A phenylalanine in a loop, just ahead of a short helix, marks the site considered here on the Ribonucleases P/MRP subunit Pop8-like domain-containing protein from Agaricomycetes.

The target's sequence is: MPRKLSSSYRYIRFAVSPPSTDALLLRKLIQDALGQSFGLTSSHTYLDILSLSEDGTTLVIRIGSNDAPKLLAAVTASTASPRLSFVKDSTFLPALLCAEPLS

The starting design is a helical minibinder of 88 residues: SVIRELRNNQDIIVKGLYKELKEAENPEEFLEDYWREFRKESSMPEIAEIEIELLRKLYRELKENGFSEEEIKEIFGPMYREVILGLN

The two are predicted to dock like this:
């Protein structure tokens, strides 16, 4: 019986507007949003920035699966600029990186 | 095309894969499940080529991080020989 890929992590793609190529700024923006919505301890939630496009319009992060709903809620509630708009998430990174569903 | 997008993002994929592999309780089983999921995402014959390309990049990442050949052989299982053959 085939097993599904075990997933401790979730990958999330955001559109970034206005464009920003400053990964440190975007990390702080997410951390501040988490702190603002869920308190200071949440601002220290571990996350990886895996990719930021050259034109600054696309950000891909990795976060623990248990933390992803909280991060999405915090970013959505945030009024900070640049605005991070949810595009797609997946436990399987290659599926996230393609413009269309692979199947 | 899906194949072009996958090839263009190989370094990102390998970085993500390495981090997951490093934390896996059973790395060989994790890789088997990963490639099964990968092949489910596309049935194109070029997927097998990309799998080998990704494994060769992963091999280099593992070596750079101090994994022994014995550890890598156990992680890659049946694919190890094919990966090593193409590194020359």
């Amino acid at each position: 019986m085939p097993r599904k890929l075990s997933s401790s992590y979730r990958y999330i793609r955001f559109a970034v507007s206005p464009p920003s190529t400053d990964a440190l700024l975007l990390r702080k923006l997410i951390q501040d949003a988490l702190g603002q919505s869920f308190g200071l301890t949440s601002s220290h939630t571990y996350l990886d920035i895996l990719s930021l496009s050259e034109d600054g319009t696309t950000l891909v992060i990795r976060i623990g699966s248990n933390d992803a709903p909280k991060l999405l809620a915090a970013v959505t509630a945030s009024t900070a600029s640049p605005r991070l708009s949810f595009v797609k998430d997946s436990t399987f990174l290659p599926a996230l990186l393609c413009a269309e569903p692979l199947s | 095309s899906v194949i072009r997008e996958l090839r263009n993002n190989q370094d990102i994929i390998v970085k993500g894969l390495y981090k997951e592999l490093k934390e896996a309780e059973n790395p060989e089983e994790f890789l088997e499940d990963y490639w099964r999921e990968f092949r489910k995402e596309s049935s194109m014959p070029e997927i097998a080529e990309i799998e080998i390309e990704l494994l060769r990049k992963l091999y280099r990442e593992l070596k750079e991080n101090g994994f022994s050949e014995e550890e890598i052989k156990e992680i890659f299982g049946p694919m190890y020989r094919e990966v090593i053959l193409g590194l020359n």

Every structure and binding effect below is computed, and would need experiments to confirm it. Each candidate is made from the best design so far, called the parent. The first parent, the starting design, cannot be placed on the target with confidence.

Scoring E23I with F30I suggests poorer binding to the target. The edits put isoleucine in place of a glutamate in the binder's first helix and a phenylalanine in its second. Neither design has a reliable pose, so contacts cannot explain the decline.

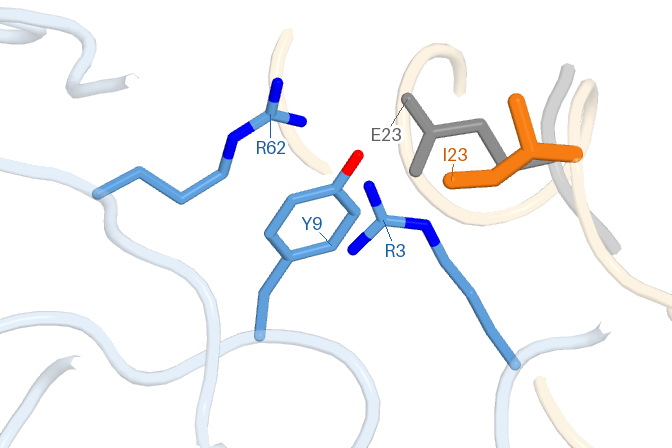
E23I with target Arg3, Tyr9 and Arg62; close-ups show the old side chain in gray, the new in orange and target residues in blue. Dashes in these pictures mark polar contacts in a single prediction; some don't hold up in repeat predictions, and the text doesn't count them.

The predicted effect of E20F on binding is detrimental. An acid in the first helix becomes a bulky aromatic ring, but the binder's placement stays uncertain, leaving the cause open.

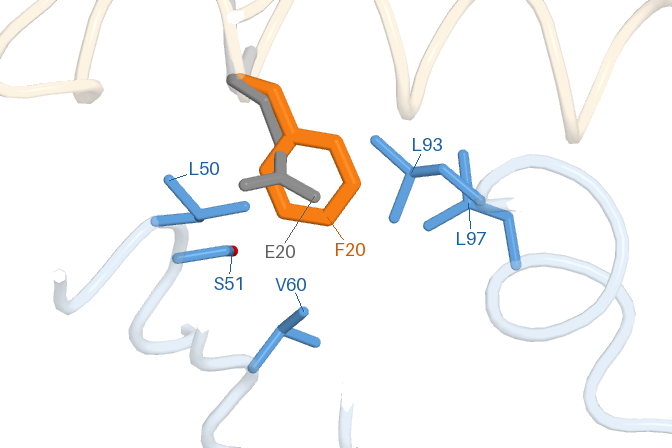
E20F with target Leu50, Val60, Leu93 and Leu97.

K19Y may leave the binder about as potent as the parent in predicted binding. The new tyrosine, in the first helix, rests against Leu50 and Arg62 on the target's strands. These contacts bring no clear gain, so the starting design remains the parent.

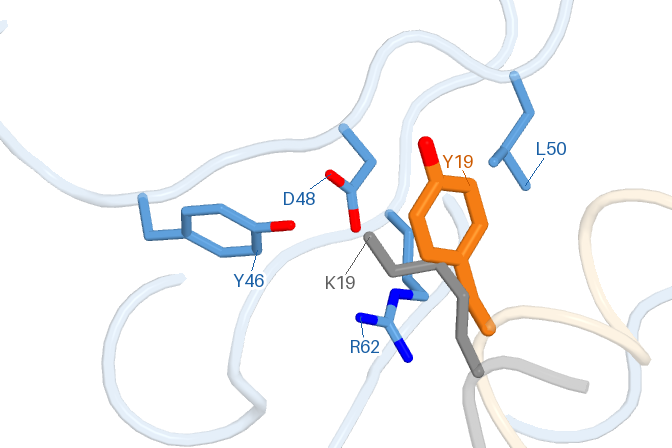
K19Y with target Asp48, Leu50 and Arg62.

E5R is predicted to make a far tighter binder. Where the binder's Glu5 had no dependable placement, Arg5 lies against target Cys98 and hydrogen-bonds to its backbone. Arginine is long and can donate hydrogen bonds, which plausibly suits the exposed carbonyls at the end of the target's short helix better than a negative charge does. This candidate becomes the parent.

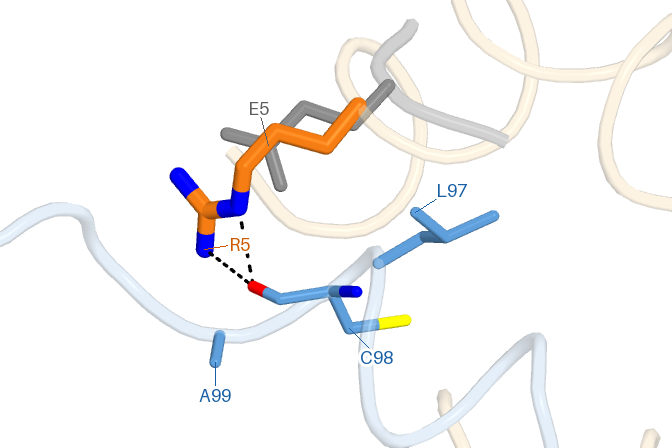
E5R with target Leu97, Cys98 and Ala99.

Scoring Y34V suggests much poorer binding. In the parent, Tyr34 reaches from the second helix to target Phe92 and Pro94; with valine, no convincing pose remains. Aromatic rings fit well against both phenylalanine and proline, and valine is probably too small to replace that surface.

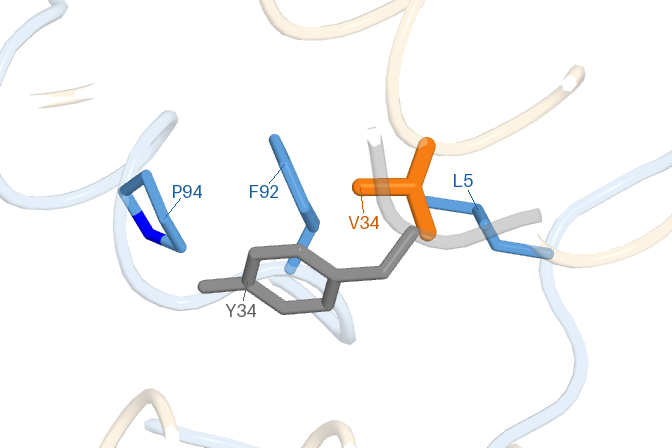
Y34V with target Leu5, Phe92 and Pro94.

The computed effect of K19N with E23W is strongly detrimental. The parent's Lys19 lies across target Asp48, Leu50 and Arg62, while its Glu23 hydrogen-bonds to target Tyr9. The candidate cannot be placed reliably, and either the shorter asparagine or the bulky tryptophan could be responsible.

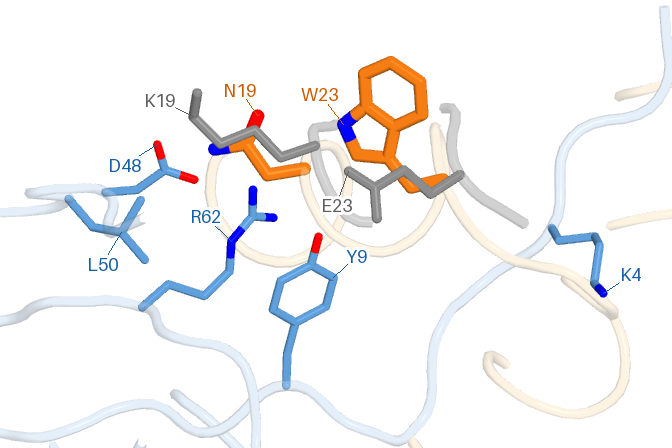
K19N and E23W with target Tyr9, Asp48, Leu50 and Arg62.

Y34L is expected to render the binder far less potent at binding than the parent. The ring that met target Phe92 and Pro94 is gone, and the pose again becomes uncertain. Since leucine fails as valine does, the position seems to need tyrosine's reach or flat shape as well as hydrophobicity.

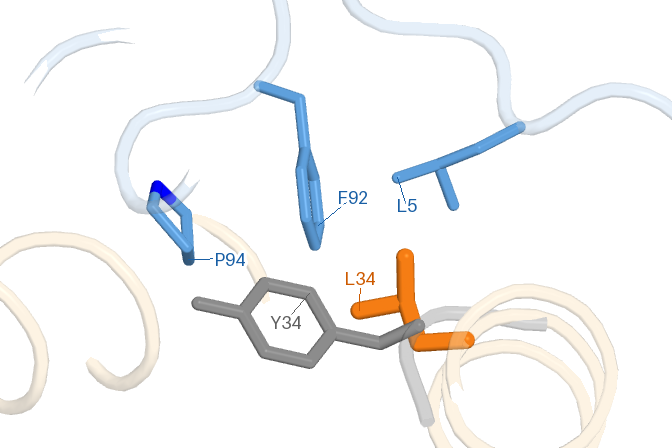
Y34L with target Leu5, Phe92 and Pro94.

I12D gives a much looser binder in the predictions. The parent's Ile12, in the first helix, nestles against target Ser51 and Leu97, whereas the aspartate candidate has no settled pose. Stripping water from a charge to set it beside a leucine is costly, which may explain the loss.

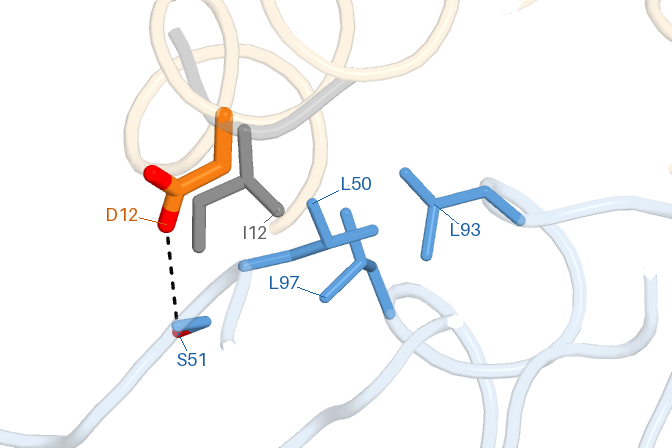
I12D with target Leu50, Ser51, Leu93 and Leu97.

Scoring E20Q suggests poorer binding. The binder's Glu20 hydrogen-bonds to target Tyr11, but Gln20 instead touches target Ser7 and bonds to the backbone of Thr91. Other contacts move too: binder Ile12 trades target Ser51 and Leu97 for Leu93, and binder Lys15 leaves target Leu50. Removing the charge appears to shift the first helix, and new hydrogen bonds elsewhere do not compensate.

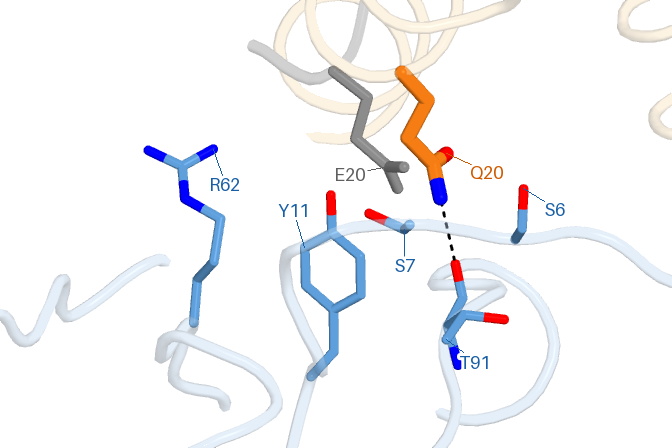
E20Q with target Ser7, Tyr11, Arg62 and Thr91.

The modelled effect of E23Y is severely detrimental. The binder gives up the glutamate that touches and hydrogen-bonds to target Tyr9, and its placement becomes doubtful. Isoleucine and tryptophan here also belong to losing candidates, but this single edit is the clearest sign that the acid matters.

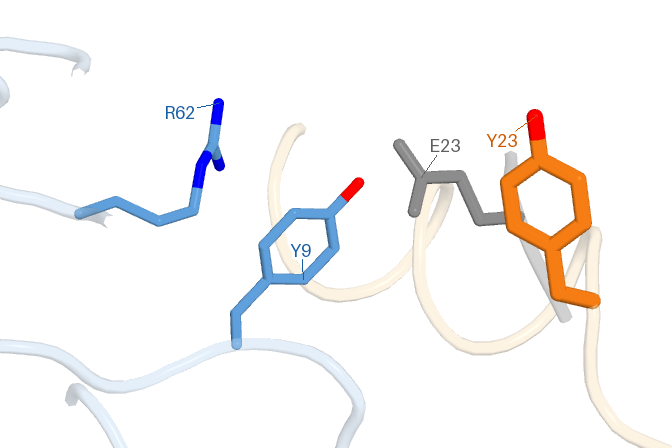
E23Y with target Tyr9 and Arg62.

D33E leaves predicted binding about as potent as the parent's. Asp33, in the binder's second helix, forms a salt bridge with target Arg3, while the longer Glu33 touches target Leu5 instead. The bridge may be worth little, or the new contact may offset its loss. The parent still carries only E5R.

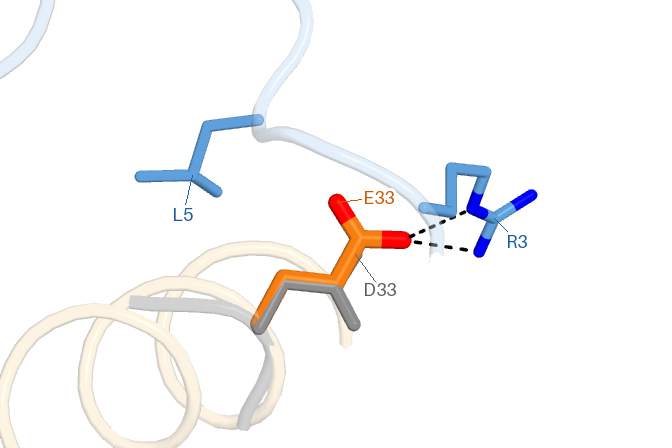
D33E with target Arg3 and Leu5.

K19L with E20D likely makes a tighter binder, by the computed estimate. Binder Leu19 drops lysine's contacts with target Asp48 and Leu50 but stays against Arg62, now hydrogen-bonding to it through the backbone. Binder Asp20 keeps the bond to target Tyr11 and adds a salt bridge to Arg62, and the backbone of binder Gly16 also bonds to that tyrosine. Removing a positive charge beside the arginine while supplying an acid makes chemical sense, though neither edit can be credited alone. Both pass into the new parent.

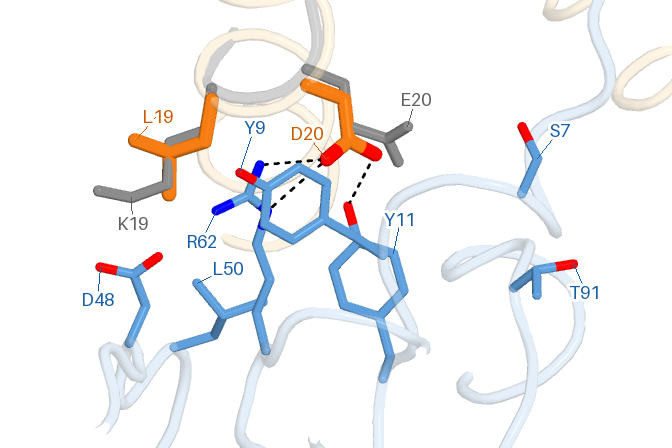
K19L and E20D with target Tyr11, Asp48, Leu50 and Arg62.

Scoring L19I with A24D suggests far poorer binding. The parent's Leu19 meets target Arg62, its loop residue Ala24 has no lasting target contact, and the candidate lacks a trustworthy pose. Isoleucine branches close to the backbone and may fit the helix less well, but the new charge in the loop could also be at fault.

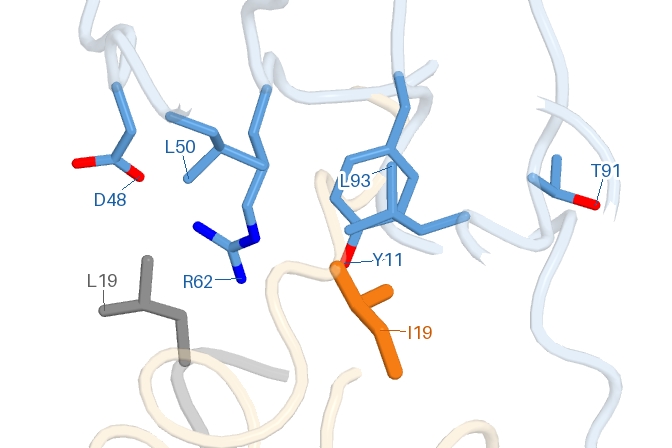
L19I with target Tyr11, Asp48, Leu50 and Arg62.

The predicted effect of R7Y with E41A is detrimental. Binder position 7 makes no consistent target contact with either side chain. In the second helix, Glu41 leans on target Phe92 and Ala95, and alanine loses both. That lost packing is the simplest explanation, although the edits are not separated.

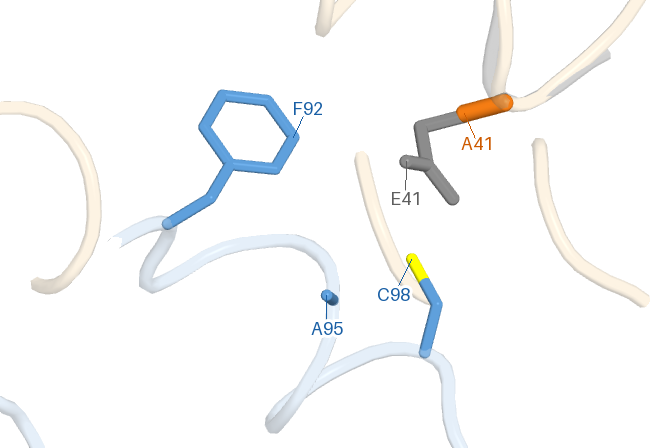
E41A with target Phe92, Ala95 and Cys98.

G16I may render the binder far less potent in modelled binding. The parent's Gly16 brings the first helix close enough for a backbone hydrogen bond to target Tyr11. With isoleucine no clear pose emerges, probably because the side chain obstructs this close approach.

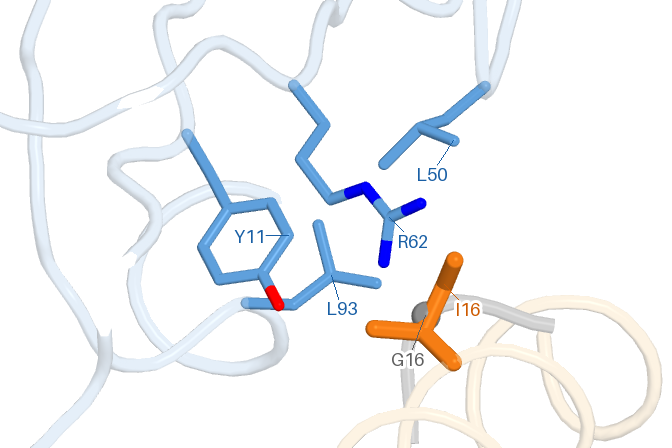
G16I with target Tyr11, Leu50, Arg62 and Leu93.

L19V with E41I is expected to make a much looser binder. Binder Val19 touches target Tyr9 and Arg62 but loses the backbone hydrogen bond to the arginine. Binder Ile41 keeps target Phe92 and exchanges Ala95 for Pro94 and Cys98. Both new residues are beta-branched, a shape that helices tend to disfavor, so either could outweigh the added packing.

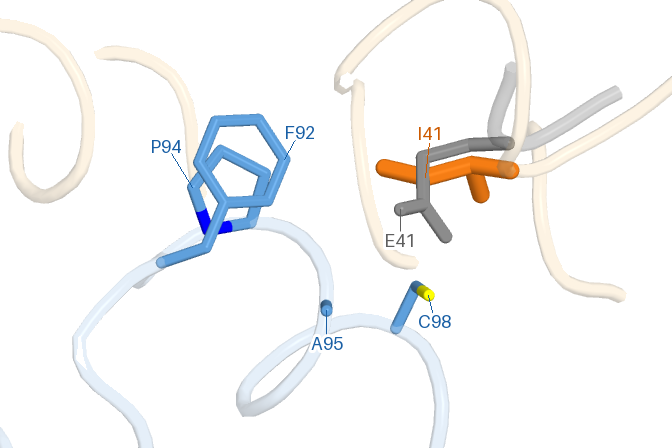
E41I with target Phe92, Pro94, Ala95 and Cys98.

Scoring L85K suggests essentially unchanged binding. This position in the binder's fifth helix has no persistent contact with the target before or after, which fits the neutral result. The parent keeps its leucine.

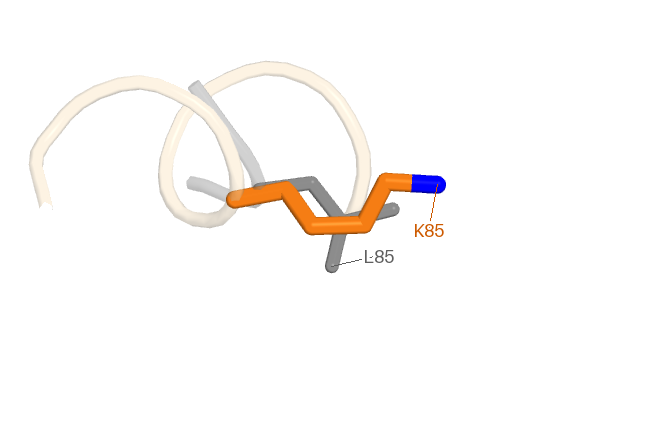
L85K, with no target residue near enough to draw.

The computed effect of E41L on binding is favorable. Binder Leu41 retains glutamate's contacts with target Phe92 and Ala95 and adds Pro94 and Cys98. Leucine plausibly suits this nonpolar patch because it is uncharged, reaches farther than alanine and sits in a helix more comfortably than isoleucine. The edit is kept.

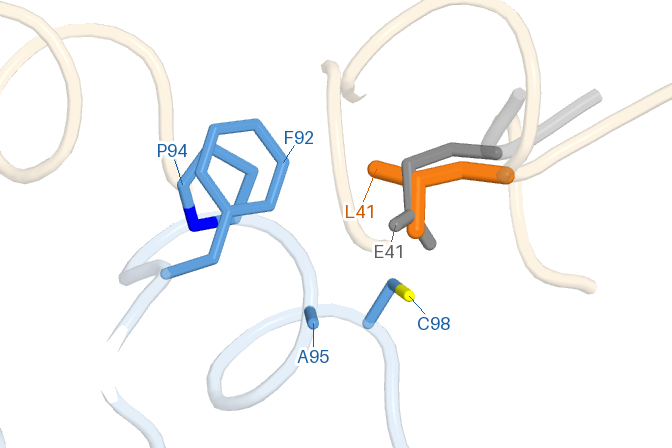
E41L with target Phe92, Pro94, Ala95 and Cys98.

This candidate is the best overall, carrying E5R, K19L, E20D and E41L. It is predicted to bind far better than the starting design, with a confidently modelled interface.

Its sequence is: SVIRRLRNNQDIIVKGLYLDLKEAENPEEFLEDYWREFRKLSSMPEIAEIEIELLRKLYRELKENGFSEEEIKEIFGPMYREVILGLN

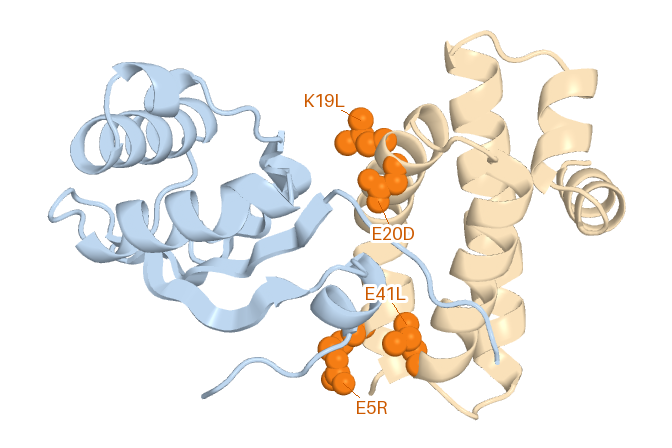
The whole final complex, with the target in pale blue, the binder in pale orange and side chains that differ from the start as orange spheres.

The predictions favor a binder that covers the target's nonpolar stretch from Phe92 to Cys98 with hydrophobic side chains: tyrosine at binder position 34, leucine at 41 and isoleucine at 12. The binder's Leu6, Ile13 and Phe38 also lie on this patch, though no edit tests them. At its edge, arginine is favored at binder position 5, where it bonds to the backbone of target Cys98 and, in the final design, pairs with target Glu100.

Along the target's strands, the preferred contacts are more polar. Binder Asp20 meets target Tyr11 and Arg62, favored together with leucine at position 19, while binder Glu23 meets target Tyr9 and glycine at position 16 leaves room for a close fit. The predictions argue against bulk at binder position 16, an acid at 12, an aliphatic replacement at 34, and losing the acids at 20 or 23. More tentatively, since the evidence comes from paired edits, they also disfavor beta-branched side chains at 19 and 41.